Antibody Fv Variants Against a Bacterial Acyl Carrier Protein

A phenylalanine, set just after a proline in a surface loop, was the most distinctive residue of the site addressed on this acyl carrier protein from Pseudomonadota. Nearby helical segments presented a mixture of aliphatic, polar and charged side chains.

The target sequence was: MEKHQIFSIVTENIKTVLPFLKDHKFNDSDRLVDLGANSVDRVEIVAMTLEDIALHLPLLETSSANNLGELVDFLHAKI

The starting Fv was: VH: EVQLLESGGGLVQPGGSLRLSCAASGFIPRIPMMNWVRQAPGKGLEWVSSILPGIGSTYYADSVKGRFTISRDNSKNTLYLQMNSLRAEDTAVYYCAGLDSETEKEVWGQGTTVTVSS VL: DIQMTQSPSSLSASVGDRVTITCRSSQRITKRLNWYQQKPGKAPKLLIFVASILESGVPSRFRGSGSETDFTLTISGLQPEDSATYYCQQDWDVPFTFGGGTKVEIK

In silico complex, binder last:
Amino acid sequence: MEKHQIFSIVTENIKTVLPFLKDHKFNDSDRLVDLGANSVDRVEIVAMTLEDIALHLPLLETSSANNLGELVDFLHAKI
Amino acid sequence: EVQLLESGGGLVQPGGSLRLSCAASGFIPRIPMMNWVRQAPGKGLEWVSSILPGIGSTYYADSVKGRFTISRDNSKNTLYLQMNSLRAEDTAVYYCAGLDSETEKEVWGQGTTVTVSS
Amino acid sequence: DIQMTQSPSSLSASVGDRVTITCRSSQRITKRLNWYQQKPGKAPKLLIFVASILESGVPSRFRGSGSETDFTLTISGLQPEDSATYYCQQDWDVPFTFGGGTKVEIK
């Protein structure tokens, strides 16, 4: 699975959890907290993404990612 | 700690224009999603507008669409609300608000008063 | 637009009382419901987000509950400093509408 496929999965999950972002153009430098995602939203988005890519790891391991690009890079390295 | 300070309120005639400013101090390094919320005298809170970071999608309440424009200047850490074609019902205290992304606490300014009267 | 209906519009209670404020949305908003406290002449202060999570520094006598369309703010052991107007707000979709407010007064 390529990085751009993971990015698309992440952004679709963001729009599911935060519908007001449905027309936002996401980029690697976006931070979920800056887009209006609270701590519960961020956990939900990551959990949905891990399920979608069939990756079994603790959610806390993703906490080092500071933006969407870093999150995608981390997830890609773990598959 | 982030602090927000609104300015630019005042008395203006119907049909007039006003630009509100919201200066942020302590933001580092990026301005997050920011909001304008207003409160007419003796009334409840009303969301007015929001702007996202980056290229910055903008959102408006129906009551202000086409008349108000939210914007920001990242070099000055300042949020703006350009208010055109002002009406008496726009009379309110205008607050800016946003999340301090480092502390994840919501921050509000003290408000600036706009009075639209002939 | 998502309408937020708050009740009651006002209430009067004694120190130590348990008070309950309700907020209903015109459509399902999951748990994306905030509660604000506003004292006269001051900006609103966020108390609760995601229907039930207390903002940092908010006393534990404040409790939020509910999901989808029906939400409740409860103050257990009302204190004099809790005299204020309380607003709910949904942040599920724009416009991010507020309820009409509930004024809480101390007898």
């Amino acid at each position: 699975m390529e990085k751009h496929q993971i990015f698309s999965i992440v952004t679709e999950n963001i729009k599911t959890v935060l519908p007001f972002l449905k027309d936002h153009k996401f980029n690697d430098s976006d931070r979920l907290v800056d887009l209006g995602a609270n701590s519960v939203d961020r956990v939900e988005i990551v959990a949905m993404t891990l399920e979608d890519i069939a990756l079994h790891l603790p959610l806390l391991e993703t906490s080092s990612a500071n933006n969407l690009g870093e999150l995608v890079d981390f997830l890609h390295a773990k598959i | 700690e982030v602090q927000l300070l609104e300015s630019g309120g005042g008395l203006v005639q119907p049909g007039g224009s006003l630009r509100l400013s919201c200066a942020a101090s302590g933001f580092i390094p990026r301005i997050p999603m920011m909001n304008w919320v207003r409160q007419a005298p003796g009334k409840g809170l009303e969301w007015v507008s929001s702007i996202l970071p980056g290229i910055g999608s903008t959102y408006y309440a129906d009551s202000v669409k086409g008349r108000f424009t939210i914007s920001r200047d990242n070099s000055k850490n300042t949020l703006y609300l350009q208010m055109n074609s002002l009406r008496a019902e726009d009379t309110a205290v205008y607050y800016c608000a946003g999340l301090d992304s480092e502390t994840e606490k919501e921050v509000w300014g003290q408000g600036t008063t706009v009075t639209v009267s002939s | 637009d998502i309408q937020m209906t708050q009740s009651p519009s006002s209430l009067s209670a004694s120190v130590g009382d348990r008070v309950t404020i309700t907020c209903r949305s015109s459509q399902r908003i999951t748990k994306r419901l905030n509660w604000y406290q506003q004292k006269p002449g001051k900006a609103p202060k966020l108390l609760i987000f995601v229907a039930s999570i207390l903002e940092s520094g908010v006393p534990s006598r404040f409790r939020g509950s509910g999901s989808e369309t029906d939400f409740t703010l409860t103050i257990s052991g009302l204190q004099p400093e809790d005299s204020a107007t309380y607003y709910c707000q949904q942040d599920w979709d724009v416009p991010f509408t507020f309820g009409g407010g509930t004024k809480v007064e101390i007898k």

All structures and outcomes below came from a prediction model and may not reflect real binding. Numbering runs sequentially along each chain. Binder residues are marked VH or VL, and all others belong to the target.

In the starting model, Phe20 lay against VH Met33 and VL Phe96, and the neighbouring Pro19 against VL Trp92. Asp34 was engaged by CDR-H1, CDR-H2 and CDR-H3, while Asp41 and Arg42 formed salt bridges with VL Arg32 and VH Glu104, respectively. Each variant was made from, and compared with, the running best.

1. VH Pro29 to Ser: no predicted change in binding. Neither residue held a steady contact with the target from this CDR-H1 position, and exchanging a rigid ring for a small polar group apparently mattered little. The starting design remained the running best.

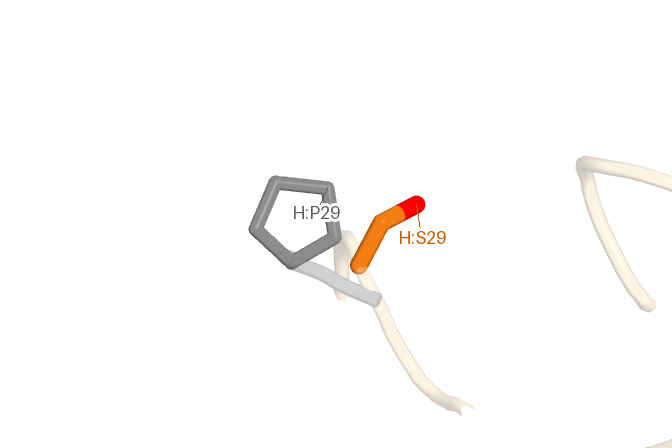
VH Pro29 to Ser, with no target residue near enough to draw; close-ups show the old side chain in gray, the new in orange and target residues in blue. Dashes in these pictures mark polar contacts in a single prediction; the text follows the consensus of the predictions, so the two can differ.

2. Binding-wise, the VH Ser57 to Leu variant was predicted to be impaired. The serine, in CDR-H2, had only grazed His24. With leucine the model could not place the binder confidently, so no contacts were available to explain the loss. The edit was dropped.

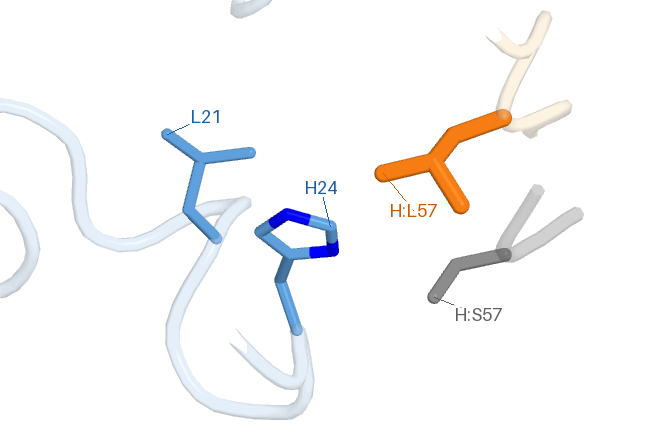
VH Ser57 to Leu, beside target Leu21 and His24.

3. The variant combining VH Tyr59 to Arg with VL Trp92 to Phe was predicted to bind the target better. In CDR-H2, arginine retained the tyrosine's hydrogen bond to the Phe20 backbone. In CDR-L3, phenylalanine covered Pro19 as tryptophan had, a proline ring being a good partner for an aromatic face. The new contacts arose elsewhere: VL Asp93 met Pro19 and hydrogen-bonded to the Phe20 backbone, and VH Ile55 reached Lys25. The pair may have let the target loop settle more closely, although neither edit could be credited alone. Both entered the running best.

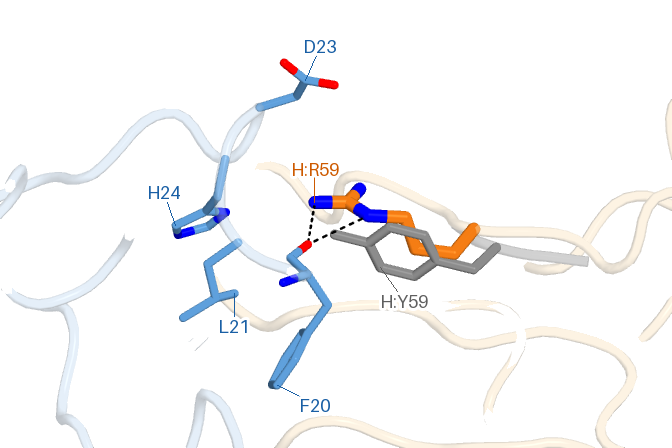
VH Tyr59 to Arg, with target Phe20, Leu21, Asp23 and His24.

4. The VL Arg32 to Lys variant, modelled in complex with the target, was seemingly a stronger binder. Both side chains formed a salt bridge from CDR-L1 to Asp41, so the contacts did not account for the gain. The slimmer lysine may simply have fitted better beside the acid. It was carried forward.

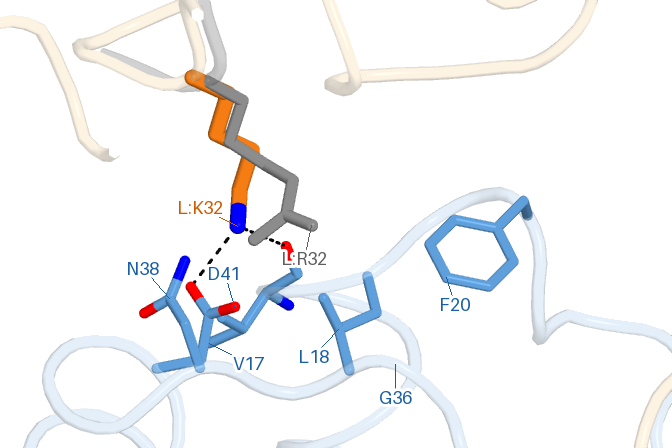
VL Arg32 to Lys, among target Val17, Leu18, Phe20, Gly36, Asn38 and Asp41.

5. Following the edit of VH Glu104 to Asp, predicted binding was reduced. From CDR-H3, glutamate had rested against Val33 and paired with Arg42, whereas aspartate only brushed Ser39. With the same charge but one methylene fewer, it probably lacked the necessary reach. Glutamate was retained.

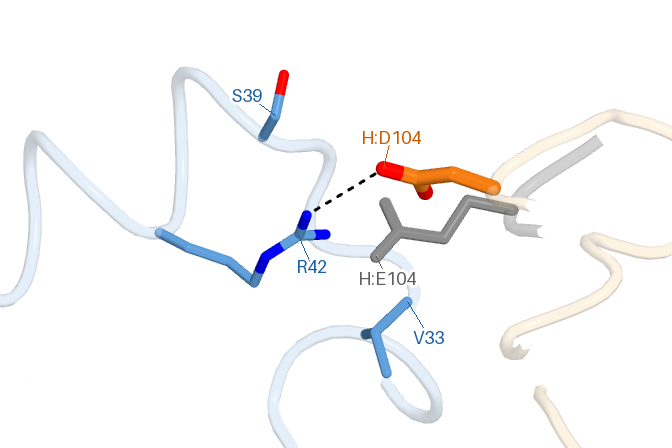
VH Glu104 to Asp, with target Val33, Ser39 and Arg42.

6. VH Pro29 to Ser, assessed on the updated running best, was judged inconsequential for predicted binding. Once again neither residue engaged the target steadily, and proline stayed.

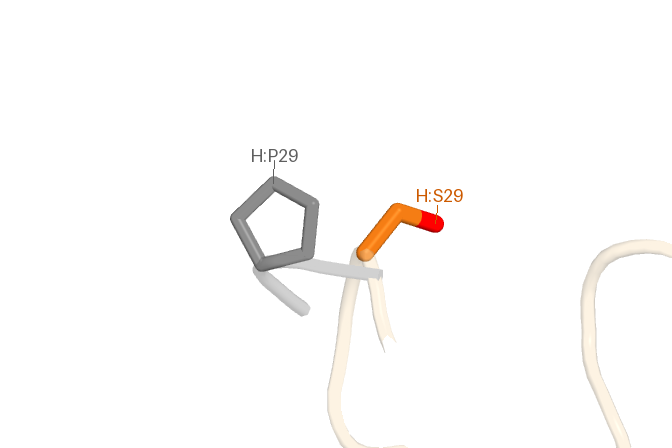
VH Pro29 to Ser, with no target residue within drawing range.

7. VH Pro53 to Arg: a far worse binder in the prediction. This CDR-H2 proline had nestled against Asp34 and Leu35. Arginine formed a salt bridge with Asp34, but gave up Leu35 and approached the like-charged Arg31. VH Met33 lost its backbone hydrogen bond to Asp34, VH Leu52 left Leu21, and VH Arg30 ceased to lie against Arg31. Gains elsewhere (VH Pro32 on Val33, VH Glu104 bonding to Ser39, VL Asp93 pairing with Lys22) did not compensate. Charge repulsion and removal of the loop-stiffening proline were plausible causes, and the edit was discarded.

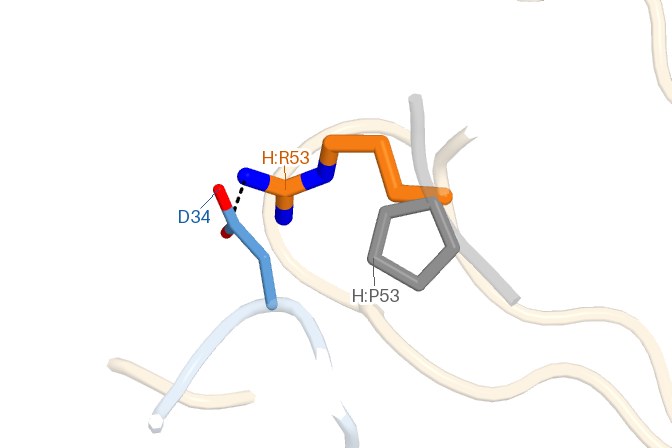
VH Pro53 to Arg near target Asp34, with the old binder laid onto the new pose.

8. In binding terms, the VH Gly54 to Lys variant was predicted to be improved. Glycine had made no steady contact, whereas lysine lay against Asp34, placing a positive side chain near the acid, though without a salt bridge. The pose shifted, bringing VH Leu52 onto Phe20 and Leu35, and VH Pro32 onto Val33. The contacts lost by VH Arg30, VH Met33 and VH Leu52 in the preceding variant were lost here too, suggesting that they alone had not caused its decline. Better hydrophobic packing may have underlain the gain. This variant became the running best, in which VH Glu104 hydrogen-bonded to the side chain and backbone of Ser39.

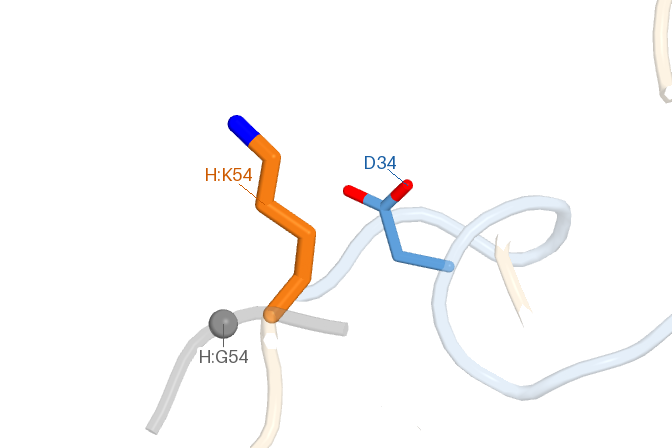
VH Gly54 to Lys near target Asp34, with the old binder laid onto the new pose.

9. The variant carrying VH Leu52 to Ile and VH Glu104 to Tyr was expected to bind the target much worse. Isoleucine preserved the packing against Phe20 and Leu35, but tyrosine found no steady partner, and both hydrogen bonds to Ser39 disappeared. A new salt bridge from VH Lys54 to Asp34 did not offset this. The contacts pointed to the tyrosine, although the edits were not separated. Neither was kept.

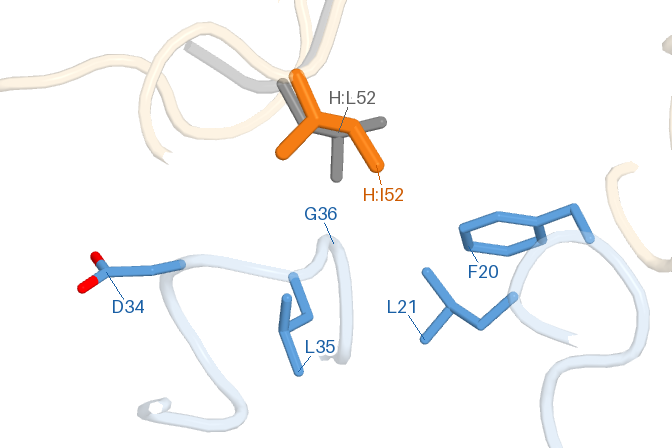
VH Leu52 to Ile, with target Phe20, Leu21, Asp34, Leu35 and Gly36.

10. The VH Ser57 to Leu variant, modelled on the current running best, was seemingly no different as a binder. Serine now had no steady contact, and leucine only skimmed Phe20 and Leu21, presumably too lightly to benefit from their hydrophobic surface. The effect of this edit thus depended on the surrounding design, but it helped in neither setting. Serine remained.

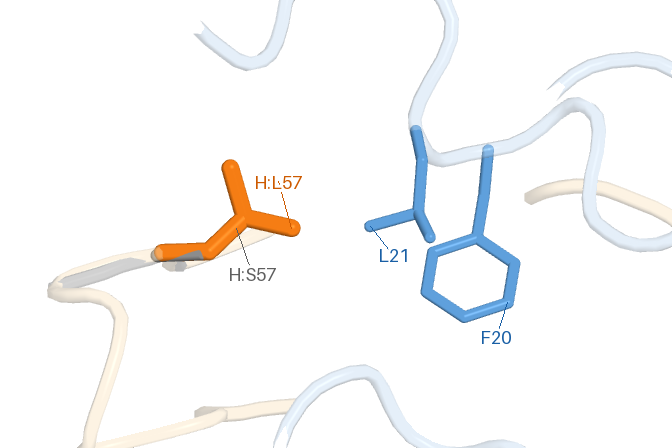
VH Ser57 to Leu, beside target Phe20 and Leu21.

11. After VH Met33 was changed to Phe, computed binding was greatly reduced. The CDR-H1 methionine had packed against Phe20, whereas phenylalanine made only glancing contact with Phe20 and Gly36. A flexible chain could probably mould itself to the target's ring in a way that a second rigid ring could not. Methionine was kept.

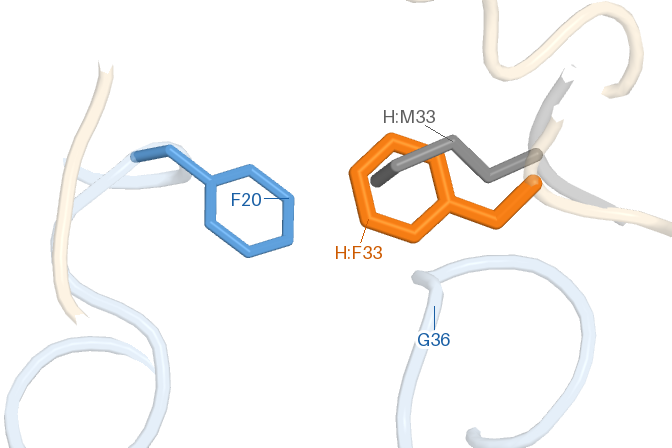
VH Met33 to Phe, with target Phe20 and Gly36.

12. For VH Glu102 to Pro, the predicted effect on binding was negligible. Neither side chain engaged the target steadily from this CDR-H3 position, which appeared to tolerate both loss of charge and a constrained backbone. The running best stood.

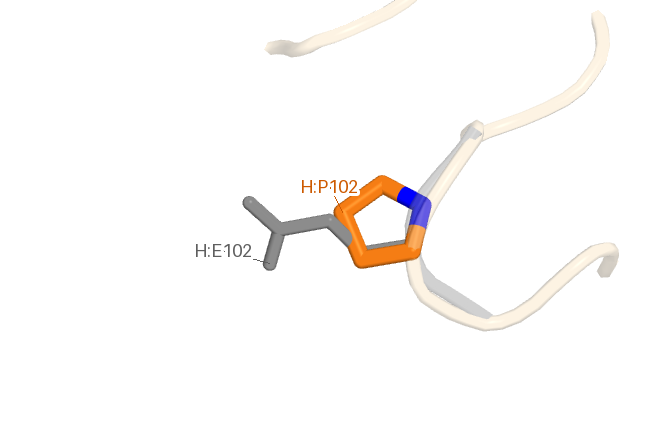
VH Glu102 to Pro, with no target residue close enough to draw.

13. VH Glu104 to Trp: a much poorer binder, according to the model. The indole lay against Asn38 and Ser39 but reproduced neither of the glutamate's hydrogen bonds. Bulk was apparently no substitute for a carboxylate able to accept bonds from a serine and its backbone. The edit was not adopted.

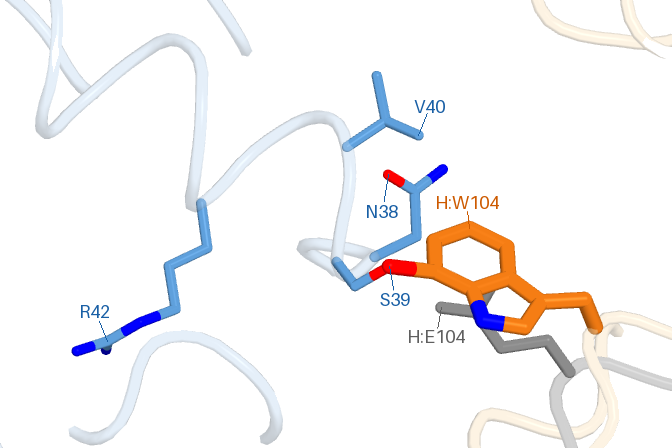
VH Glu104 to Trp, with target Asn38, Ser39, Val40 and Arg42.

14. The variant pairing VH Glu102 to Pro with VH Glu104 to Asp showed impaired binding in the prediction. Proline again made no steady contact. Aspartate kept the hydrogen bond to the Ser39 side chain but missed its backbone, and VH Leu52 lost contact with Phe20. Since the proline alone had been neutral and aspartate had already been unfavorable, the shortened acid was the likelier cause. Both edits were set aside.

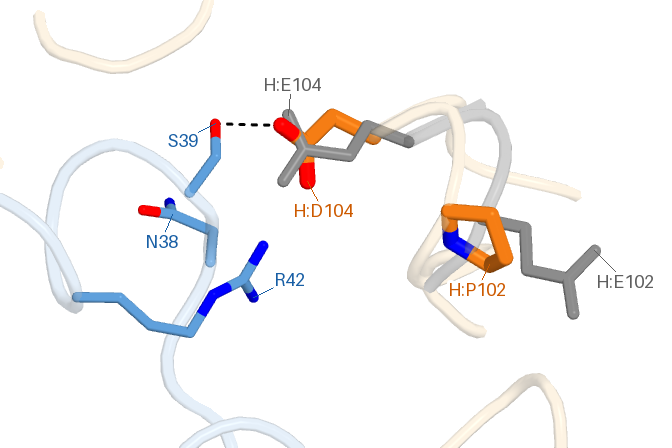
VH Glu102 to Pro and VH Glu104 to Asp, with target Asn38, Ser39 and Arg42.

15. The VL Asp91 to Ser variant was predicted to bind the target about as well. Although it adjoined VL Phe92 in CDR-L3, this position made no steady contact with either side chain, and its charge seemed dispensable. The running best was unchanged.

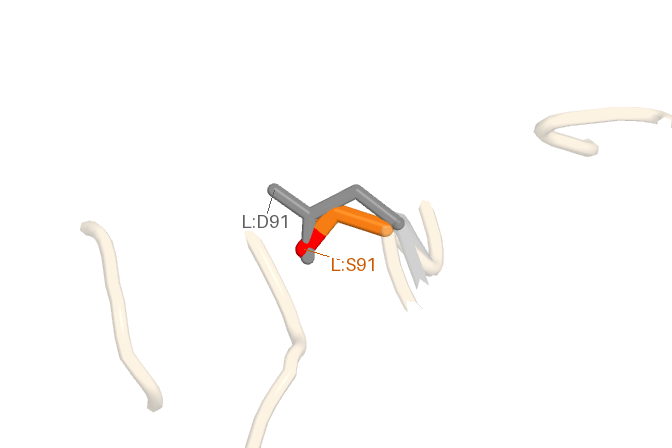
VL Asp91 to Ser, with no target residue near enough to show.

The best design overall was variant 8, which carried VH Gly54 to Lys, VH Tyr59 to Arg, VL Arg32 to Lys and VL Trp92 to Phe. Its interface was modelled confidently, and its predicted binding was far better than that of the starting Fv.

Its sequence was: VH: EVQLLESGGGLVQPGGSLRLSCAASGFIPRIPMMNWVRQAPGKGLEWVSSILPKIGSTRYADSVKGRFTISRDNSKNTLYLQMNSLRAEDTAVYYCAGLDSETEKEVWGQGTTVTVSS VL: DIQMTQSPSSLSASVGDRVTITCRSSQRITKKLNWYQQKPGKAPKLLIFVASILESGVPSRFRGSGSETDFTLTISGLQPEDSATYYCQQDFDVPFTFGGGTKVEIK

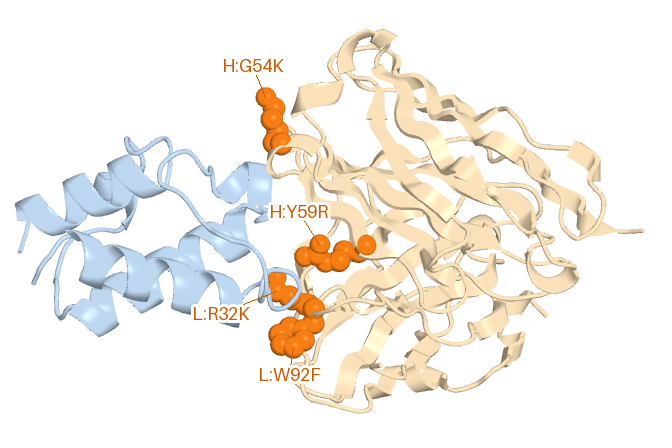
The whole final complex, with the target in pale blue, the binder in pale orange and side chains differing from the start as orange spheres.

Taken together, the predictions favored a binder that enclosed Pro19 and Phe20. Flexible methionine at VH 33, together with VH Leu52, VL Val94 and VL Phe96, provided hydrophobic packing around Phe20. VL Phe92 covered Pro19, while VH Arg59 and VL Asp93 hydrogen-bonded to the Phe20 backbone. Further nonpolar contacts came from VH Pro32 on Val33, VH Ile55 on His24 and Leu35, and VL Val50 on Val40. Around this core, the model preferred lysine at VL 32 for Asp41, lysine at VH 54 beside Asp34, and the full reach of glutamate at VH 104 for Ser39.

The predictions disfavored a shorter acid or a bulky aromatic at VH 104, phenylalanine at VH 33, and arginine in place of VH Pro53, close to the target's Arg31. Leucine at VH 57 was neutral at best, and the edits at VH 29, VH 102 and VL 91, which had no steady target contact, offered no predicted benefit.